Mutations in a minibinder designed against a DREV methyltransferase

The target was a DREV methyltransferase from Rhabditida, possibly a single domain of the protein.

Target sequence: MGSKHPYYYVSSSTAISSQYTEHAFLRRLNAVNNGGVSGRLVWMQLYRGQRISSLILEREQSRKEFLTNDLSLWYEVKIHLLSPLLQSTFSKSSIDLETEQFLGNSFAISGSMCLQIYYAFMSTILSSFLSKTSINGLLNRGKMFLFSTSQLRSFLDIPADWTSADKQLLDLGAGDGGITTKLSPFYGTIYTTEMSQIMQWRLRQQNFQEEDVEKWSSTSRRYNLISALNLLDRHYNPRKLLSDLHDLALQSNCYVLMAVVLPVHQYVEFRPSNAESRNARLKVSGNSFEQHASSLVENEFIPAGFEVVKWTKLPYLCEGDLNKPYYLLDDALFLLRPVPTDAQRVTSQNDSAIVHNEL

Starting binder sequence: MDFDELYDLLQEGFFDDEGDDRLAELIRELMGNEEHADKFMEMFRSFKKFMKENGDDFDAMERYLRKSRRPFDRFMEELFN

Backbone model:
Amino acid sequence: MGSKHPYYYVSSSTAISSQYTEHAFLRRLNAVNNGGVSGRLVWMQLYRGQRISSLILEREQSRKEFLTNDLSLWYEVKIHLLSPLLQSTFSKSSIDLETEQFLGNSFAISGSMCLQIYYAFMSTILSSFLSKTSINGLLNRGKMFLFSTSQLRSFLDIPADWTSADKQLLDLGAGDGGITTKLSPFYGTIYTTEMSQIMQWRLRQQNFQEEDVEKWSSTSRRYNLISALNLLDRHYNPRKLLSDLHDLALQSNCYVLMAVVLPVHQYVEFRPSNAESRNARLKVSGNSFEQHASSLVENEFIPAGFEVVKWTKLPYLCEGDLNKPYYLLDDALFLLRPVPTDAQRVTSQNDSAIVHNEL
Amino acid sequence: MDFDELYDLLQEGFFDDEGDDRLAELIRELMGNEEHADKFMEMFRSFKKFMKENGDDFDAMERYLRKSRRPFDRFMEELFN
Repeated sequence: MGSKHPYYYVSSSTAISSQYTEHAFLRRLNAVNNGGVSGRLVWMQLYRGQRISSLILEREQSRKEFLTNDLSLWYEVKIHLLSPLLQSTFSKSSIDLETEQFLGNSFAISGSMCLQIYYAFMSTILSSFLSKTSINGLLNRGKMFLFSTSQLRSFLDIPADWTSADKQLLDLGAGDGGITTKLSPFYGTIYTTEMSQIMQWRLRQQNFQEEDVEKWSSTSRRYNLISALNLLDRHYNPRKLLSDLHDLALQSNCYVLMAVVLPVHQYVEFRPSNAESRNARLKVSGNSFEQHASSLVENEFIPAGFEVVKWTKLPYLCEGDLNKPYYLLDDALFLLRPVPTDAQRVTSQNDSAIVHNEL
Repeated sequence: MDFDELYDLLQEGFFDDEGDDRLAELIRELMGNEEHADKFMEMFRSFKKFMKENGDDFDAMERYLRKSRRPFDRFMEELFN
């Protein structure tokens, strides 16, 4: 299940949730385990709450298993399965403290039964007034994490003398801005696009500048970086997105920071009424993450006029819920350079004589 | 009352716009305690009224949700001992 269950996350700590699951349940278990005089009474209470105790015990076992996972494997690729281009441009990332803090917070949120019931209660009421996407944005749940600021600094090779005050970022499809914020130490002005009204409200709370979702590519503004993080597989016309990104990045003389979940499972939330979704499929093939990444670059990025400068594999994390302490998808992060094409020269020459294709 | 049952019931969207009376019946059956069921429905109706009066004001909604958390936690404490 790649997509998060949108009902389930929290924005703040909860003193009550730990109290409900840990204190009462553990006391009953301790009494039974110690074999005290009241052990028979506690046993009878456990019978009456058998579903609740079973859920709690299974969740405890699942949580222990997740804590013992070797997290370094999330960043590894099988080099021999990559195309030569992706072998030479791979830059391995490592888990860091900020990533571990996200996981720890996700673990705490997912373990709070009372918080999860609160979310279900509020979601039920809100569903009479708001869409599921809006409800999640309002409750500030299902937070996503792709990279830390430290991981970004390393991946982008941000120099020690970097000044952020004059740097401008465009982040397409910024959602609630949680991932966008990781870039804010390096870019003094951040422009975002977002279709969801409640996500726009969340972005305004972070003092990001709104850019027009339909006109972002035809602006006279120039950027120092343009990002499209897990947007390509949700776009109604991915090749138009790549073309628009290429043109604006070329005009800005900047890189594109592109993230794509692999394997690709395209899902379009918004589509113009006359758009044909069948023609919008990404040409991604293979049986492994490495083959998917290689085919995506060969079939979509290079034909769109991009050169891969470097790339890495990251865990795309989603805040946990009652079912899991966290959710994870395999993500490929690319730093792309736009390359001028011969088509751009032909456009300026009009109907000039034969131009023999350099193809 | 079973957490799984309550959680699943709330998740299925069984409670549409015409569902207040039906929800009240289900909550009374599931909780087995009329006082707790009455408190649940009081909180439900109070929030629904707030949403009717403030439905387009995200700042007001966030403030209400933030303030409603402690009363809800106290109710849950009473419900599950």

All structures and binding effects described here came from computation and are plausible estimates, with none measured experimentally.

The binder mutation E62D, in helix 4, gave a large predicted gain over the starting sequence. E62 had packed against target W201, formed a salt bridge with R202 and hydrogen-bonded to Q205. The shorter aspartate kept only the W201 contact, and the binder shifted. Elsewhere, binder D4 gained a salt bridge with target R59 and binder E29 a hydrogen bond to target Q45, although binder R22 approached the like-charged target R40. The benefit may therefore have come from the repositioning. This variant became the parent sequence.

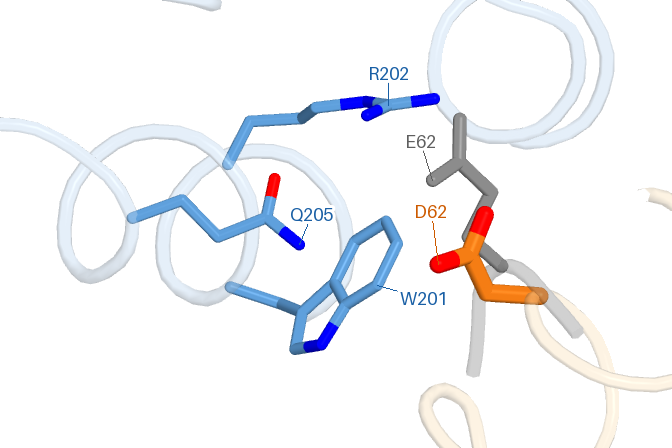
E62D beside target W201, R202 and Q205, with the old side chain in gray, the new one in orange and target residues in blue. Dashes in these pictures mark polar contacts in a single prediction; the description keeps to bonds found in a majority of the models.

Combining F3H, L10F and Q11I in helix 1 sent computed binding sharply down. F3 had packed against target M113, C114 and I117, and L10 against A120 and F121, with a backbone hydrogen bond to T124. Q11 had only grazed target A120. The variant could not be placed reliably on the target. A more polar ring at position 3 or extra bulk at position 10 may have disturbed the hydrophobic fit, but the effects were not separable.

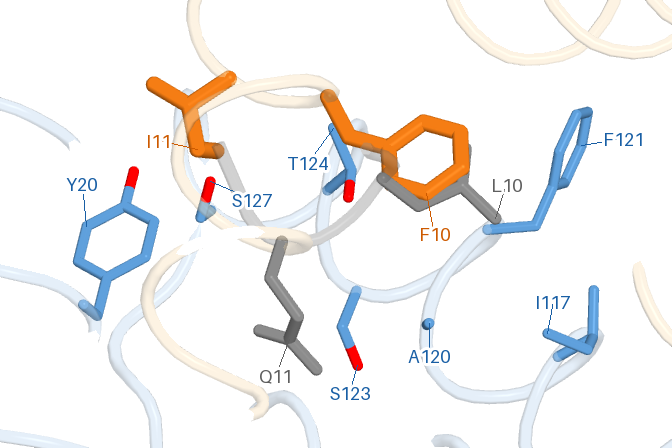
L10F and Q11I overlaid on the parent pose, near target A120, F121 and T124.

F3Y alone was predicted to be strongly deleterious. Tyrosine adds only a hydroxyl to the ring that had rested on target M113, C114 and I117, yet no dependable binding mode emerged. The contacts did not explain why so small a change was costly in this sequence.

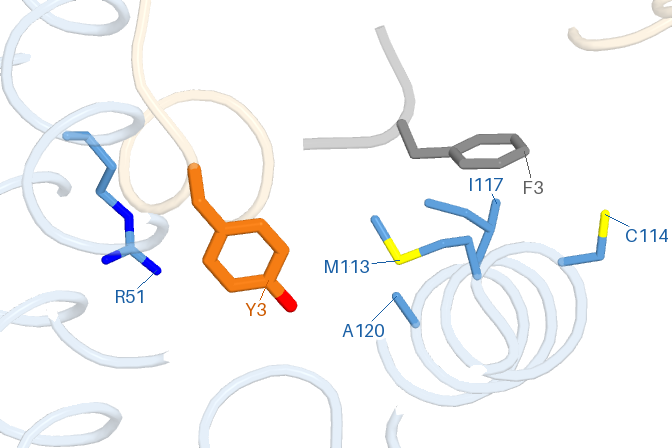
F3Y overlaid on the parent pose, near target M113, C114 and I117.

A variant carrying F3N, Y7K and D59E scored far below the parent sequence in the prediction. Its placement was uncertain. Helix 1 lost both the F3 ring and the Y7 ring, which had packed against target Q116, I117, A120 and L322. In helix 4, D59 had hydrogen-bonded to target W201. Polar replacements probably covered the largely nonpolar surface around target I117 poorly, although the longer acid at position 59 may also have contributed.

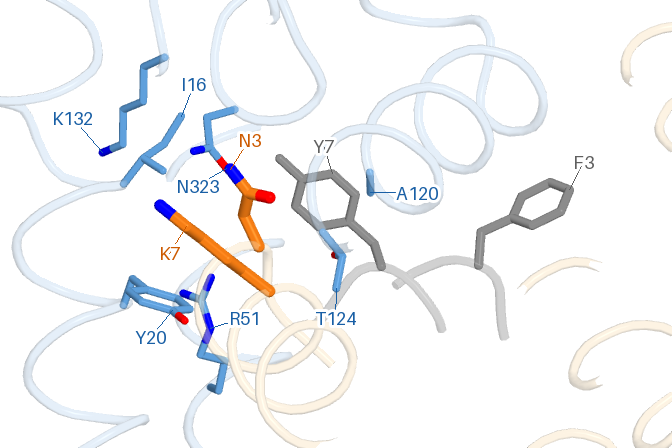
Y7K and F3N overlaid on the parent pose, with target R51, A120, T124 and N323.

With D8R, E12W and M31L, predicted affinity increased. In helix 1, D8 had formed a salt bridge with target R51, whereas R8 packed against L55 and hydrogen-bonded to the target loop residue N323. E12 had barely reached target M44 and Y47, while W12 packed against F25 and Y47. Position 31, in helix 2, made no lasting contact with either side chain. Binder E5 and F15 lost contacts with target I52 and T124, respectively, and binder R22 no longer sat near target R40. Added nonpolar packing and reduced repulsion were plausible causes, though no mutation was isolated. All three entered the parent sequence.

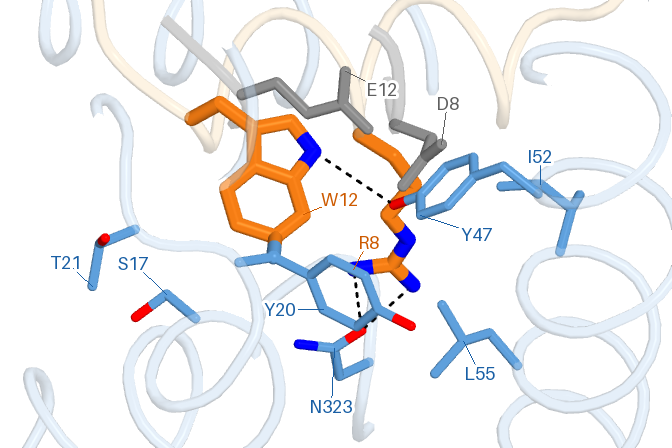
E12W and D8R with target Y47, I52, L55 and N323.

R69F, in helix 4, produced a large predicted loss. Phenylalanine packed against target L115 and Y118, as arginine had, but the binder shifted and its D59 came to rest on target W201. These contacts did not account for the loss. Arginine's flexibility or charge may have suited the site better than a rigid ring.

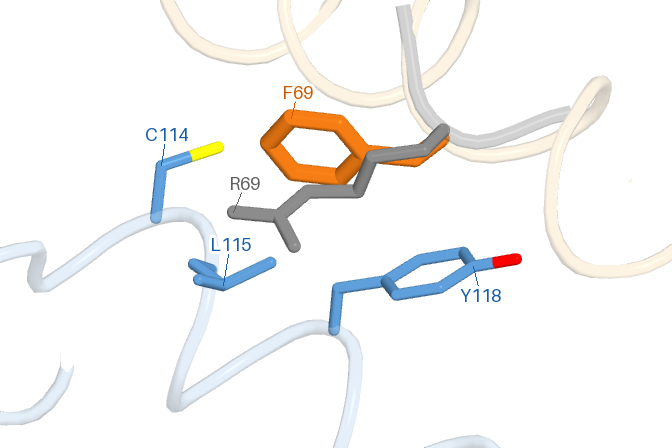
R69F beside target C114, L115 and Y118, with the parent binder overlaid on the new pose.

Computed binding also fell steeply with F58W and F72L. These phenylalanines lay toward opposite ends of helix 4, with F58 on target Q197, I198 and W201, and F72 on I117, Y118 and F121. No reliable complex was obtained. Tryptophan may have crowded the first site, or leucine may have underfilled the second.

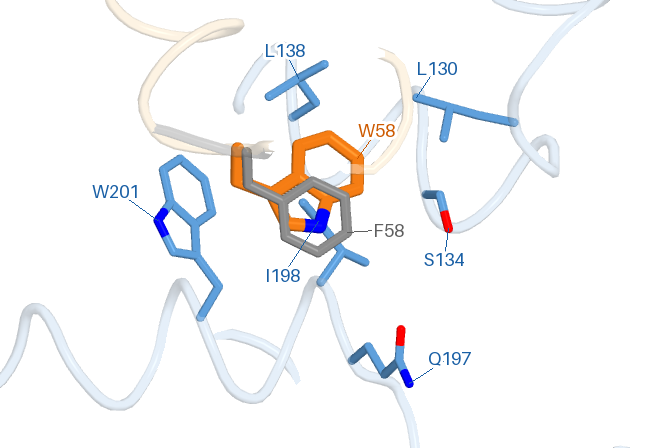
F58W overlaid on the parent pose, near target Q197, I198 and W201.

The single mutation L65Q greatly decreased predicted affinity. L65, in the middle of helix 4, had packed against target M122, L138 and L139, and made a backbone hydrogen bond to Y118. The variant had no well-defined position on the target. Glutamine's longer side chain may have carried its amide among these nonpolar residues without a suitable partner.

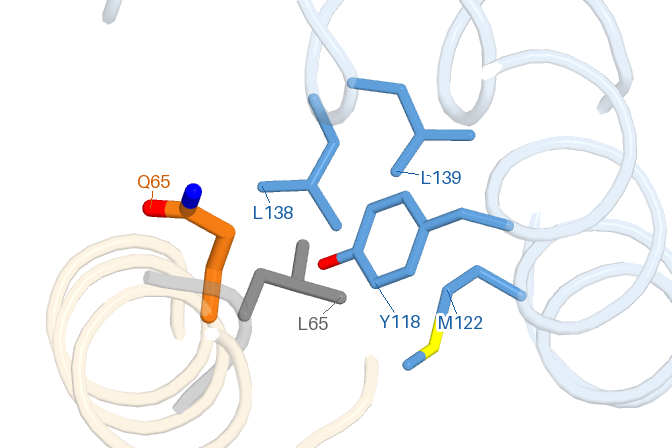
L65Q overlaid on the parent pose, among target Y118, M122, L138 and L139.

R8D together with R69P was predicted to be highly deleterious. The mutations removed the arginine that had contacted target L55 and N323 and the one that had packed against L115 and Y118, and the resulting placement was unreliable. Aspartate had been tolerated at position 8 in earlier designs, so the helix-breaking proline within helix 4 was the likelier cause, although it was not tested alone.

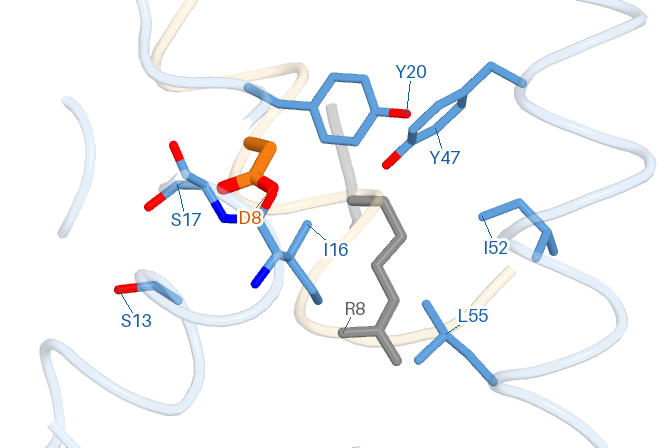
R8D overlaid on the parent pose, near target Y47, I52 and L55.

F15L, in the loop after helix 1, scored well below the parent sequence in predicted binding. F15 had packed against target S127, whereas leucine contacted F129 and the binder moved. Binder F3 left target M113 and I117 for Y47, binder L6 lost target I117, and binder Y7 gained target W43 and T124. The larger ring may thus have helped hold helix 1 in register over its hydrophobic patch.

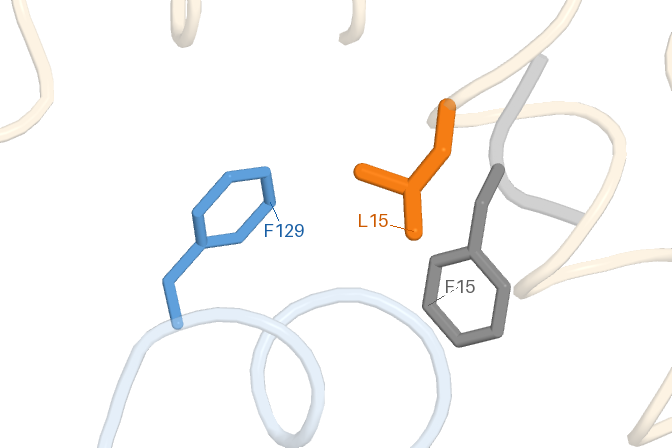
F15L beside target F129, with the parent binder overlaid on the new pose.

Pairing R69L with F72Y led to a large predicted loss. Both original residues had packed against target Y118, with R69 also reaching L115, and F72 reaching I117 and F121. The new contacts could not be assigned with confidence. Either the loss of arginine or a hydroxyl introduced into a mostly nonpolar site could have been responsible.

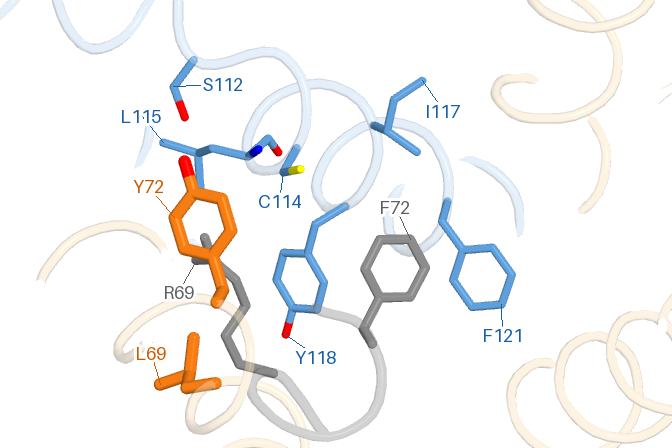
R69L and F72Y overlaid on the parent pose, near target L115, I117, Y118 and F121.

Predicted affinity decreased with Q11M and F44S. Methionine, like glutamine, only brushed target A120 and T124. In helix 3, F44 had covered target F121, T124 and I125, but serine retained only F121. The binder shifted, and its F14 gained packing on target T124, while R8 lost its hydrogen bond to target N323 and W12 its contact with target F25. Reduced hydrophobic coverage at position 44 was the more evident explanation, though it was not isolated.

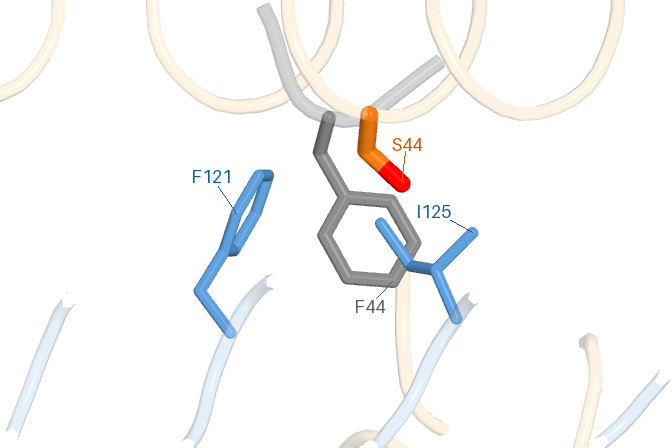
F44S beside target F121 and I125, with the parent binder overlaid on the new pose.

For K48M with F58L, computed binding went down markedly. K48, in helix 3, had packed against target I125, and F58 against Q197, I198 and W201. The variant found no convincing pose. Methionine can mimic the nonpolar stem of lysine, so loss of the ring beside target W201 seemed the likelier cause, but removal of the charge could not be excluded.

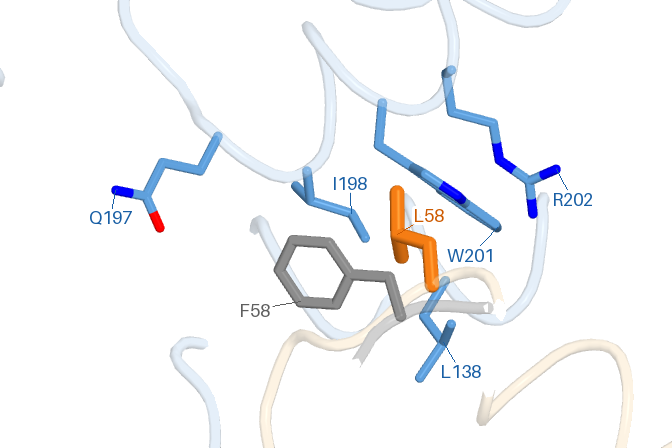
F58L overlaid on the parent pose, near target Q197, I198 and W201.

F3A with R69T fell far below the parent sequence in predicted affinity. Both mutations shortened side chains along one target helix, where binder F3 had covered M113, C114 and I117 and binder R69 had covered L115 and Y118. Placement was again uncertain, possibly because alanine and threonine could not reach across that surface.

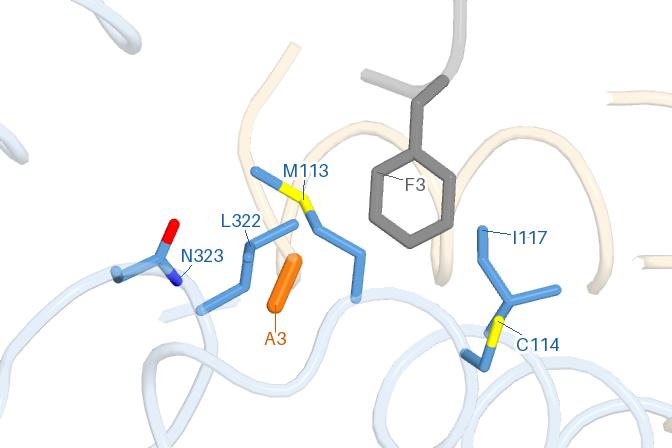
F3A overlaid on the parent pose, near target M113, C114 and I117.

F3Y combined with F14Q was predicted to be beneficial. Y3 kept the phenylalanine's packing on target M113, C114 and I117. In the loop, F14 had made only marginal contact with target T124, whereas Q14 hydrogen-bonded to S127. Binder W12 also gained packing on target L26. Exchanging a little-used ring for a polar partner may have helped. However, the parent sequence had acquired D8R, E12W and M31L since F3Y was tested alone, so the different outcome could not be credited solely to F14Q. Both mutations were carried forward.

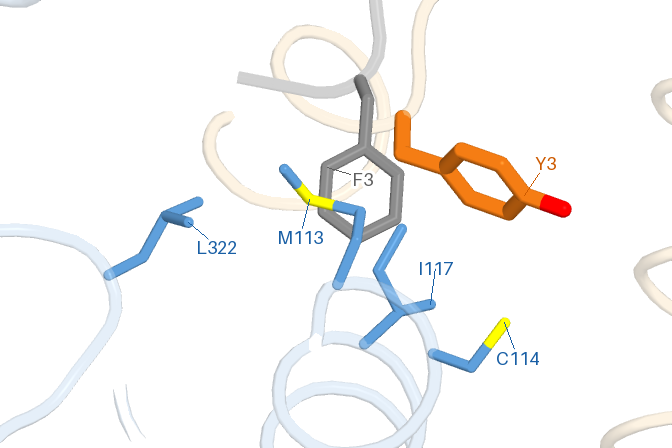
F3Y with target M113, C114, I117 and L322.

The combination of F15Y, K52L and F72K caused a large predicted loss. F15 had packed against target T124 and K52, in helix 3, against target F129, but neither replacement held a steady contact. K72 left the target I117, Y118 and F121 patch for N323, and the binder adopted a different pose. A charge on that patch was a plausible cause, though all three mutations could have contributed.

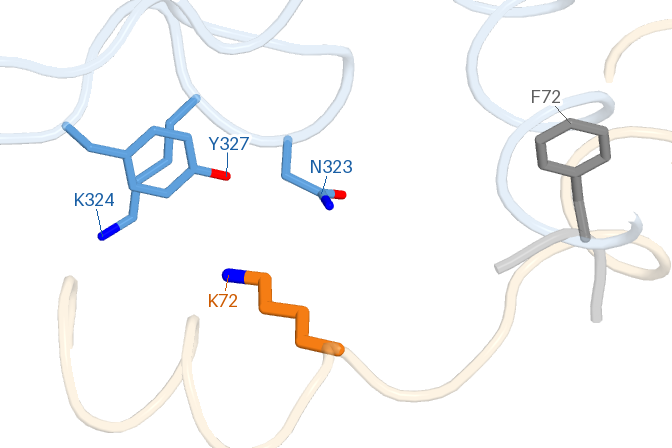
F72K near target N323, K324 and Y327, with the parent binder overlaid on the new pose.

L6V with L65N was predicted to be approximately neutral. The shorter valine in helix 1 lost leucine's contact with target I117. N65 gave up packing on target M122, L138 and L139, but kept the backbone hydrogen bond to Y118 and added another hydrogen bond to that residue. Binder S68 switched from hydrogen bonding to packing on target Y118. Asparagine's new bond may have offset the lost packing in a way that glutamine could not. The parent sequence was retained.

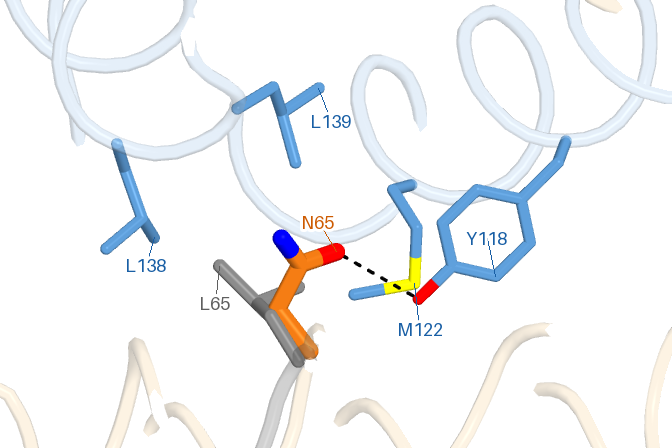
L65N among target Y118, M122, L138 and L139.

The best design carried F3Y, D8R, E12W, F14Q, M31L and E62D. It had a confidently modelled interface and a large predicted gain over the starting binder.

Final binder sequence: MDYDELYRLLQWGQFDDEGDDRLAELIRELLGNEEHADKFMEMFRSFKKFMKENGDDFDAMDRYLRKSRRPFDRFMEELFN

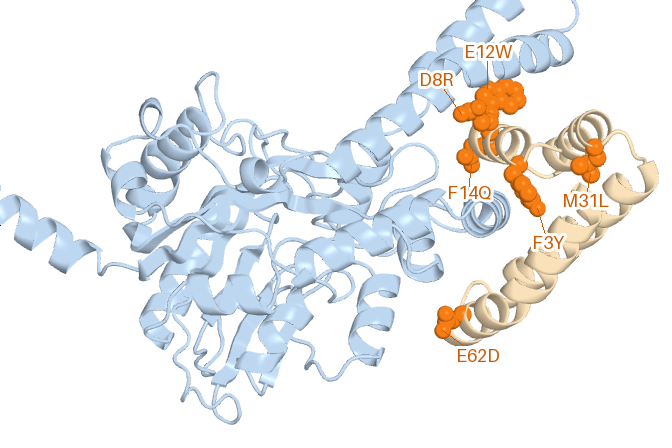
The final complex, with the target in pale blue, the binder in pale orange and side chains differing from the start as orange spheres.

Overall, the predictions favored broad hydrophobic coverage of the target helix spanning M113 to F129. Aromatic binder residues at 3, 7, 44 and 72 carried much of this interface, supported by L10, F40, F47 and M51, with F58 on target I198 and W201. Tyrosine at 3 was accepted only in the later sequence alongside Q14. The predictions also preferred F15 in the loop, R69 against target L115 and Y118, and aspartate over glutamate at 62. Binder R8, W12 and Q14 appeared in improved combinations, adding packing and hydrogen bonds. Position 65 accommodated leucine or, alongside L6V, asparagine, but not glutamine. The changes to avoid were replacing R69, altering F15, F58 or F72, and putting small or strongly polar side chains at 3, 7 or 44, although most of these were assessed only in combination.